The target was a bacterial flagellar FlbD family protein.

Target sequence: MIELTKIDGEKILVNADEIETVESAFDTTITLKSGRKIIVKENKTLIAELVILYKRECNKGLFRDEQ

Starting nanobody, numbered sequentially along the chain: QVQLVESGGGLVQAGGSLRLSCAVSGRTFSDLIMGWFRQAPGKEREFVAGITPSGRASYVADSAKGRFTISRDNAKNSVYLQMDSLKPEDTALYYCAALDISLSSNLLDPNSYDYWGQGTQVTVSS

All structures here were computed, and every statement about binding comes from a prediction rather than a measurement.

## Variant 1: L103F

We begin in the nanobody's CDR3, where L103F was predicted to be neutral. Leu103 had packed against the target's helical residues Tyr54 and Glu57. Phenylalanine kept those partners and also reached Cys58, but the extra reach brought no clear gain. The starting design remained the baseline.

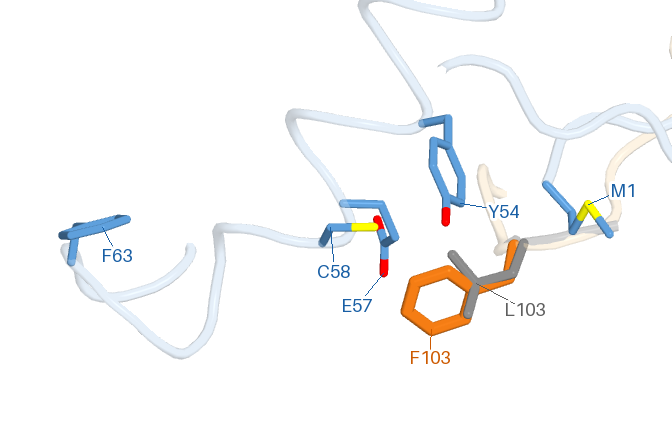
L103F, with the old side chain in gray, the new one in orange, and target residues including Tyr54, Glu57 and Cys58 in blue. Only one of the repeated predictions is pictured each time, with dashes for its possible hydrogen bonds; the text goes by what most predictions agree on, which may be fewer bonds.

## Variant 2: T52V, Y59L, L108Q

Combining T52V and Y59L in CDR2 with L108Q in CDR3 was predicted to be severely damaging. Thr52 had hydrogen-bonded to the target's Glu49, which valine's side chain cannot do. Tyr59 and Leu108 had both rested against target Lys41 and Glu42. The variant could not be placed reliably, and any of these changes might have been responsible.

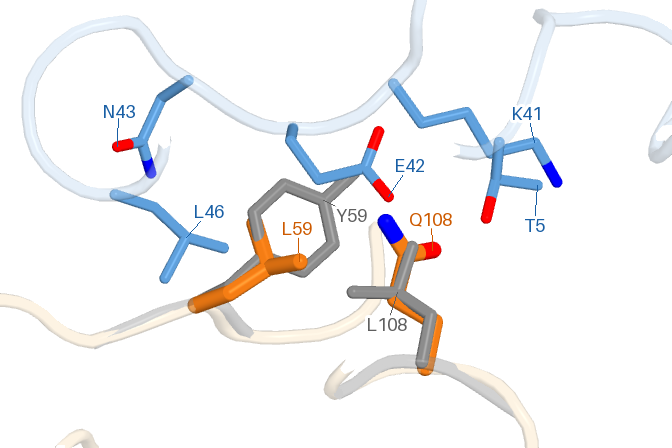
Y59L and L108Q, overlaid on the earlier pose, near target Lys41, Glu42 and Leu46.

## Variant 3: L103W

L103W was predicted to be tolerated, leaving the baseline unchanged. Tryptophan kept contact with target Tyr54 and exchanged Glu57 for Cys58, while the nanobody's Arg56 came near the target's own Arg56. Position 103 apparently had room for a large ring, though size alone earned nothing.

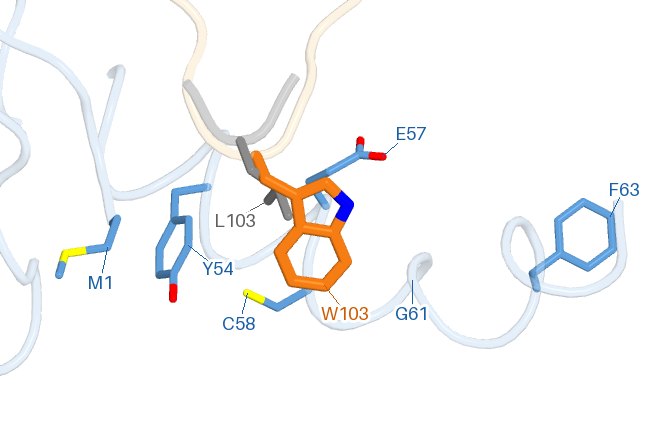
L103W beside target Tyr54, Glu57 and Cys58.

## Variant 4: S58L, D109Y

With S58L in CDR2 and D109Y in CDR3, predicted affinity fell sharply. Ser58 had made a backbone hydrogen bond to target Asn43, and Asp109 had sat against target Lys11, close to the similarly charged Glu3. Removing that acid might have eased repulsion, but it also removed a charge suited to the lysine. With no dependable pose, the cause stayed unresolved.

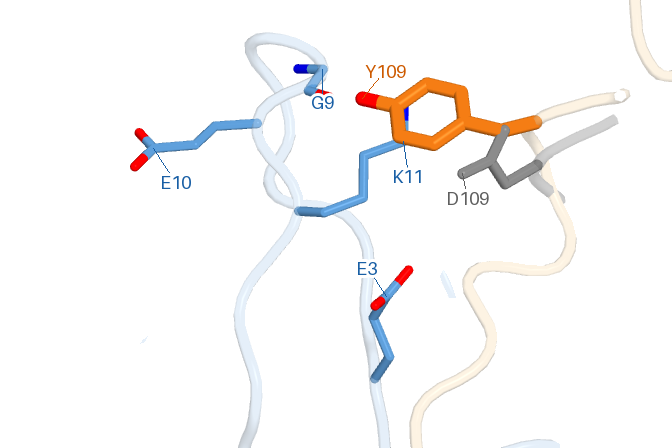
D109Y, superimposed on the earlier pose, near target Glu3 and Lys11.

## Variant 5: I101Y, L103F

The CDR3 pair I101Y and L103F outperformed the baseline in silico and replaced it. Ile101 had touched target Leu53 and Glu57; tyrosine added Tyr54, while Phe103 again extended to Cys58. Both rings now lay against the same stretch of helix. Since L103F alone had been neutral, the gain probably came from Tyr101, by itself or in cooperation with its neighbor.

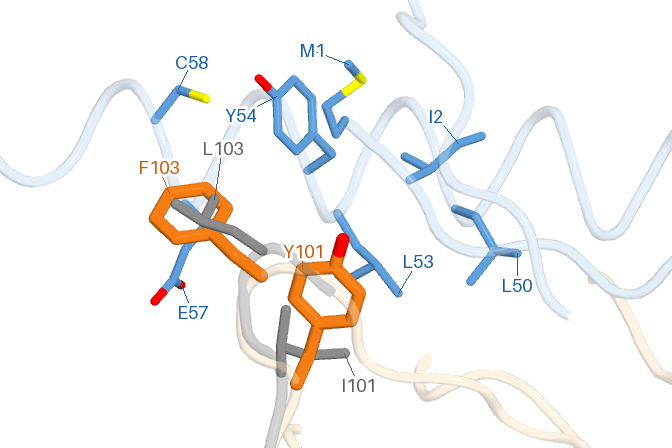
I101Y and L103F with target Leu53, Tyr54, Glu57 and Cys58.

## Variant 6: P53L, R56N, Y59W

Changing CDR2 through P53L, R56N and Y59W was predicted to be strongly deleterious. Pro53 had packed on target Leu53, Arg56 on Glu49, and Tyr59 on Lys41, Glu42 and Leu46. No credible complex emerged. Losing proline's rigidity, losing a positive charge beside Glu49, or enlarging the ring could each have contributed.

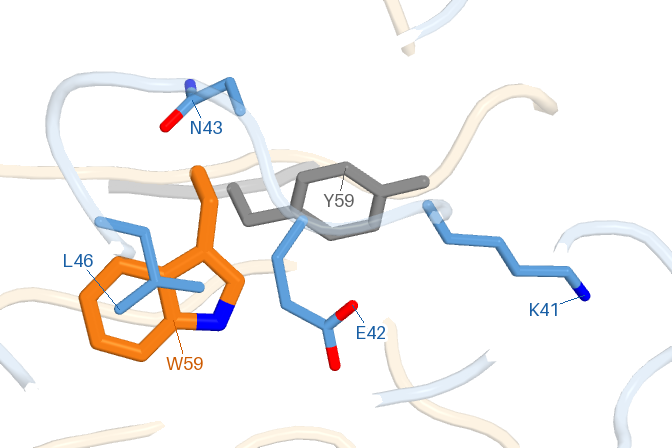
Y59W near target Lys41, Glu42, Asn43 and Leu46.

## Variant 7: S54I, N106Y, L108Y

The variant carrying S54I, N106Y and L108Y underperformed in silico. Ile54 in CDR2 gained packing along the target helix and hydrogen-bonded to Glu49 through its backbone. In CDR3, however, Tyr106 lay against target Glu3 and Lys11 without asparagine's hydrogen bonds to Glu3 and Thr5. Tyr108 lost leucine's contact with Thr5, and the nanobody's Tyr59 left Lys41 and Glu42. Added bulk seemed a poor trade for these interactions.

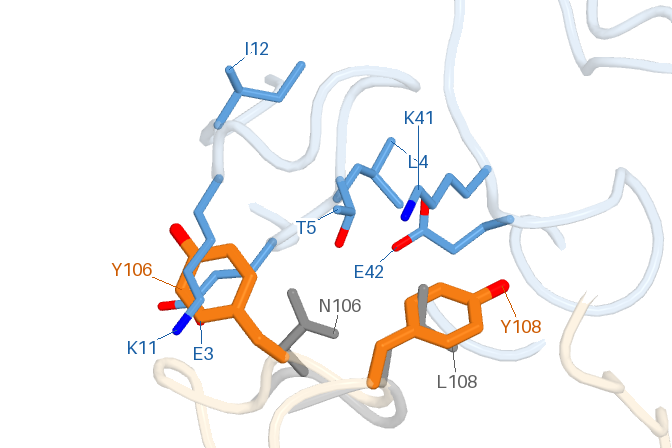
N106Y and L108Y near target Glu3, Thr5, Lys11, Lys41 and Glu42.

## Variant 8: F103D

F103D alone sent predicted affinity steeply down. Phe103 had covered target Tyr54, Glu57 and Cys58, whereas the aspartate variant had no trustworthy pose. Leucine, phenylalanine and tryptophan had all been accommodated here, so the site probably needed a sizable hydrophobic group. A negative charge beside Glu57 may have added to the cost.

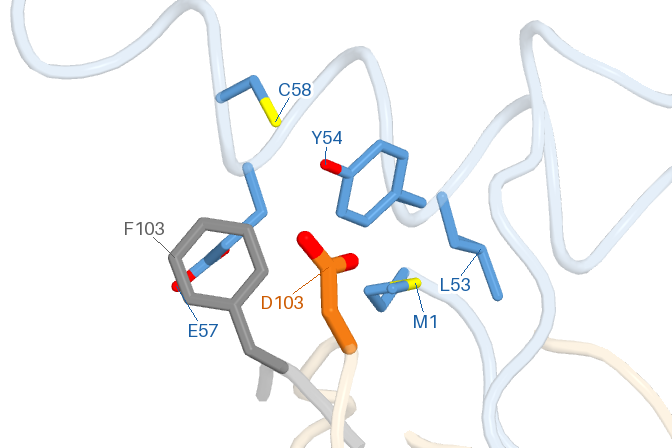
F103D, placed on the earlier pose, beside target Tyr54, Glu57 and Cys58.

## Variant 9: P53A, Y101A, D109I

Together, P53A, Y101A and D109I were predicted to be highly damaging. The alanines trimmed side chains that had both packed on target Leu53, with Tyr101 also covering Tyr54 and Glu57. Isoleucine removed the charge behind Asp109's salt bridge to target Lys11 in this baseline. The docking became uncertain, and these losses could not be separated.

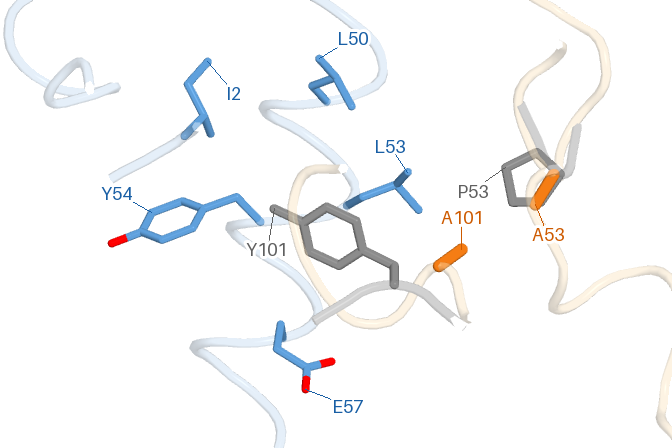
P53A and Y101A, mapped onto the earlier pose, near target Leu53, Tyr54 and Glu57.

## Variant 10: A57L

The single CDR2 mutation A57L underperformed badly in silico. Ala57 had nestled against Thr45, Leu46 and Glu49 on the target helix. With leucine, no convincing pose was found, suggesting that the loop approached too closely to accept a larger side chain.

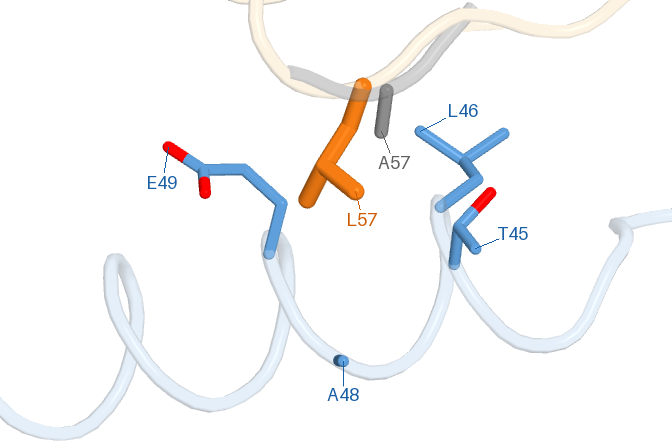
A57L against target Thr45, Leu46 and Glu49.

## Variant 11: I33V, S58P

I33V in CDR1 and S58P in CDR2 were predicted to be tolerated, and the baseline stood. Valine only grazed target Leu53, where isoleucine had packed. Proline, lacking an amide hydrogen, lost the backbone bond to target Asn43. Meanwhile the nanobody's Tyr59 hydrogen-bonded to the backbone of Lys41, and Tyr101 shifted from Tyr54 and Glu57 toward Leu50. Either the lost contacts mattered little or the new ones compensated.

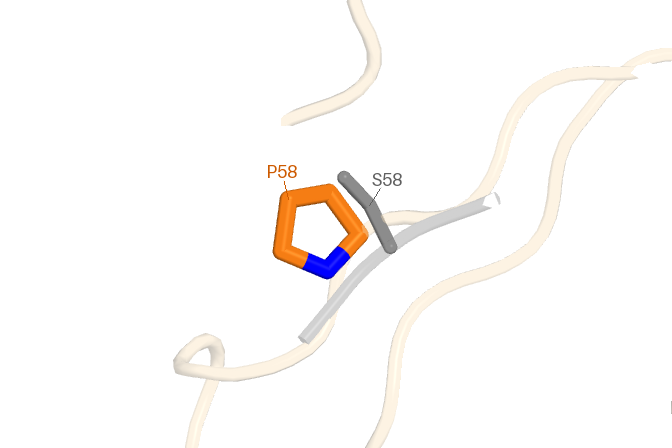
S58P, with no target residue near enough to be drawn.

## Variant 12: A57K, S104K

Introducing lysines through A57K and S104K caused a large fall in predicted affinity, with no reliable pose. Ser104 in CDR3 had only brushed target Glu3, while Ala57 had sat snugly by Glu49. Those acids might seem inviting for lysine, but crowding at position 57 would fit both this result and A57L. The effect of S104K remained unknown.

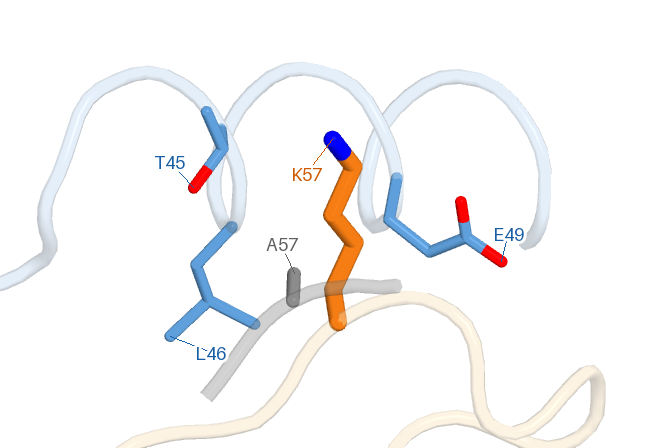
A57K beside target Thr45, Leu46 and Glu49.

## Variant 13: S58N, Y59E, L107V

The combination of S58N, Y59E and L107V was predicted to be advantageous and became the baseline. Asn58 preserved the backbone bond to target Asn43. Glu59 gave up tyrosine's packing on Lys41, kept Glu42 and Leu46, and hydrogen-bonded to both the side chain and backbone of Asn43. In CDR3, Val107 packed on target Leu46, which leucine had scarcely reached.

The nanobody's Thr52 lost its hydrogen bond to Glu49. Better polar pairing and closer packing plausibly outweighed that, although no mutation could be credited individually.

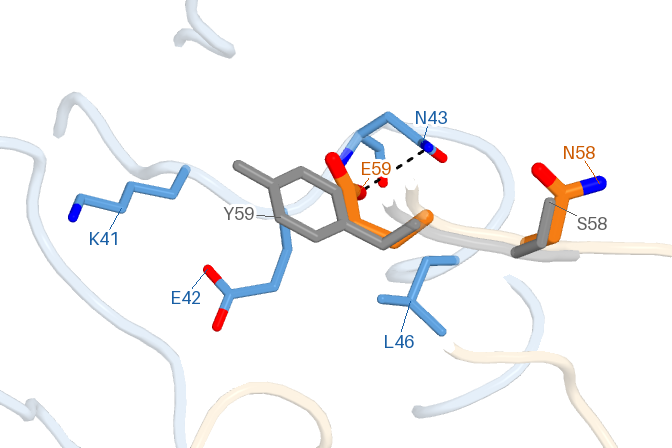
S58N and Y59E near target Lys41, Glu42, Asn43 and Leu46.

## Variant 14: Y101V, S105H, V107M

Predicted affinity fell with the CDR3 mutations Y101V, S105H and V107M. Val101 retained target Leu53 but no longer reached Tyr54 or Glu57. His105 made only glancing contacts, and Met107 kept the packing on Leu46. The nanobody's Glu59 also lost packing on Glu42 and Asn43. Reduced coverage of the helix was one plausible cause.

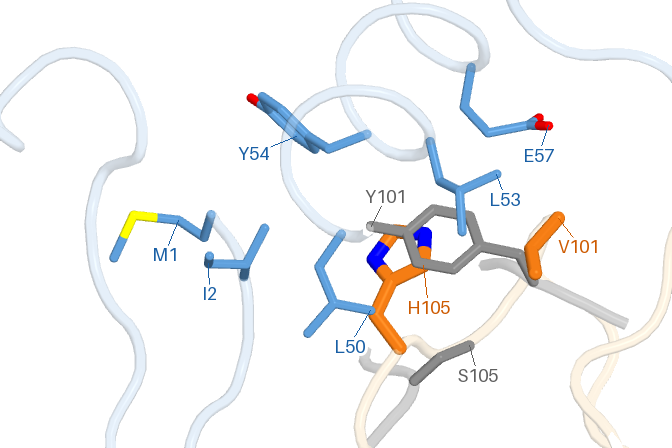
Y101V and S105H near target Leu50, Leu53, Tyr54 and Glu57.

## Variant 15: F103N, N106D

Pairing F103N with N106D was predicted to be very deleterious, and the binding mode became unclear. Asparagine removed the ring that had lain on target Tyr54, Glu57 and Cys58, echoing F103D. At position 106, aspartate replaced a neutral hydrogen-bonding partner of target Glu3 and Thr5 with a charge likely to repel Glu3. Either change could have been enough.

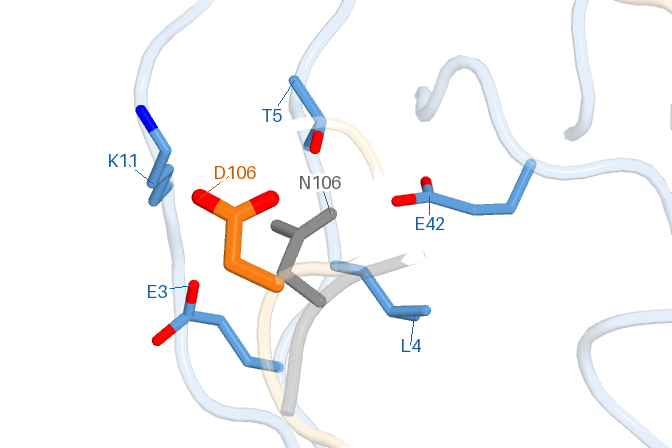
N106D, overlaid on the earlier pose, near target Glu3, Thr5 and Lys11.

## Variant 16: Y101I, L108F

The variant with Y101I and L108F underperformed the baseline in silico. Restoring isoleucine cost the contact with target Tyr54, and neighboring Phe103 slipped off Tyr54 and Glu57. Phe108 simply kept leucine's partners, Lys41 and Glu42. Hydrogen bonds gained elsewhere apparently did not compensate. This fitted the idea that Tyr101 helped seat Phe103, though L108F may have shared the blame.

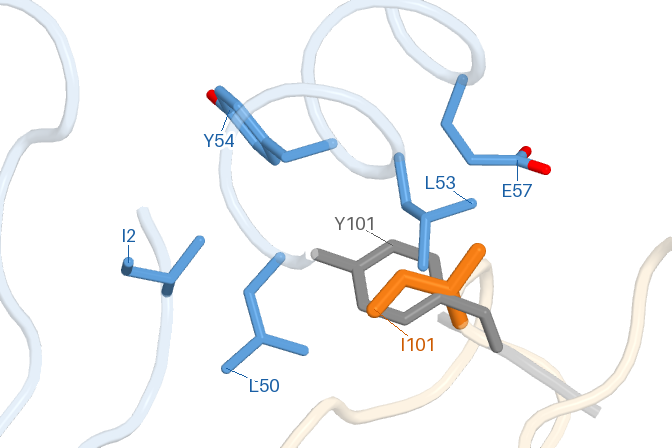
Y101I beside target Leu53, Tyr54 and Glu57.

## Variant 17: L99M

L99M in CDR3 was predicted to be beneficial and was carried into the baseline. Neither leucine nor methionine touched the target consistently. Elsewhere, the nanobody's Ile33 lost its packing on target Leu53, and its Arg56 approached the target's Arg56. These contacts did not explain the gain; an indirect effect on loop shape was one possibility.

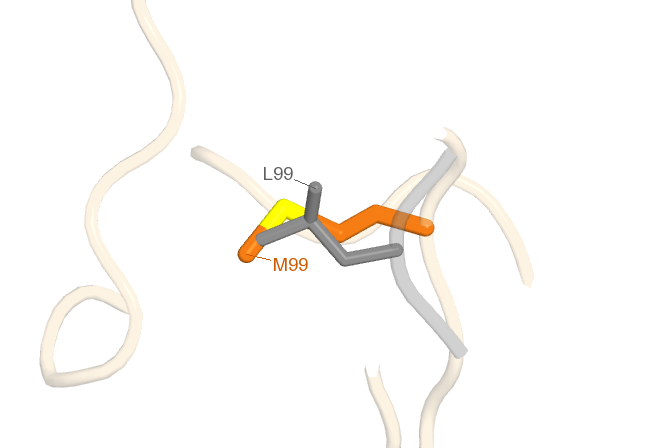
L99M, with no target residue close enough to appear.

## Variant 18: A57Y

With A57Y, predicted affinity dropped dramatically. Ala57 had been packed against target Thr45 and Glu49, and the tyrosine variant could not be docked with confidence. As with leucine and lysine, the likeliest reading was too little room.

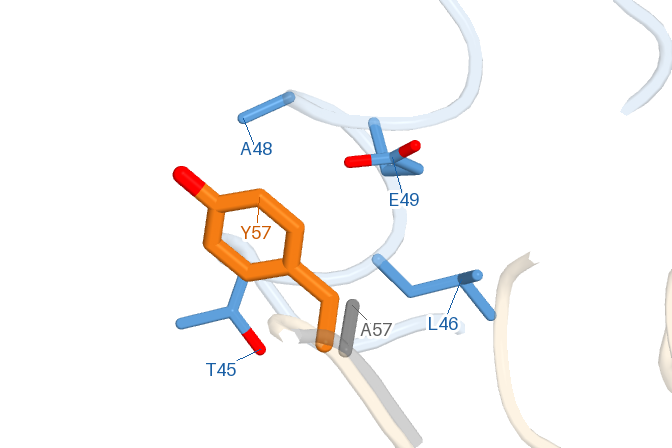
A57Y near target Thr45, Leu46 and Glu49.

## The resulting design and its lessons

The best design was variant 17, carrying S58N, Y59E, L99M, I101Y, L103F and L107V. It far outperformed the starting nanobody in silico, although its modelled interface was only moderately confident.

Final sequence: QVQLVESGGGLVQAGGSLRLSCAVSGRTFSDLIMGWFRQAPGKEREFVAGITPSGRANEVADSAKGRFTISRDNAKNSVYLQMDSLKPEDTALYYCAAMDYSFSSNVLDPNSYDYWGQGTQVTVSS

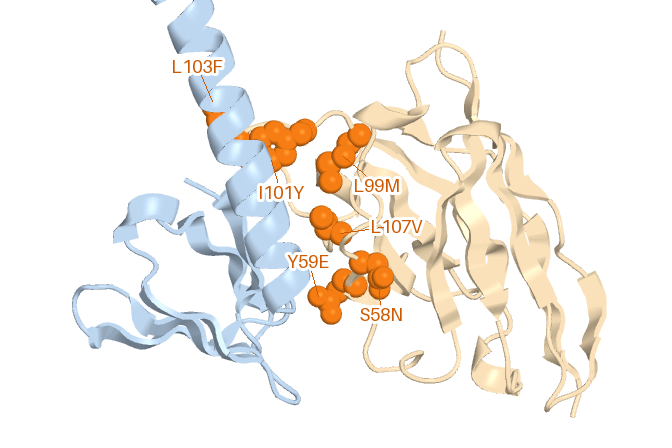
The final complex, with the target in pale blue, the nanobody in pale orange, and side chains changed from the start as orange spheres.

So what did this target want? Along its helix from Leu53 to Cys58, the predictions favored broad coverage by CDR3: tyrosine at nanobody position 101 and a sizable hydrophobic residue at 103. Near target Thr45 and Glu49, they favored keeping position 57 as small as alanine. The nearby Pro53, Ser54 and Arg56 of the nanobody supplied packing on Leu53, a hydrogen bond to Glu49 and a salt bridge to Glu49, though none was tested alone.

Around target Asn43 and Leu46, the predictions favored Asn58 and Glu59 for hydrogen bonding, together with a compact Val107. The best design also kept neutral, polar Asn106 against target Glu3 and Thr5, Leu108 against Lys41 and Glu42, and acidic Asp109 against Lys11. Met99 was favored without an evident contact.

The clearest things to avoid, by these predictions, were bulk at position 57 and a small polar or acidic residue at 103. More tentatively, because the mutations came in combinations, they argued against shrinking Tyr101 or giving up the polar partnerships of Asn106 and Asp109.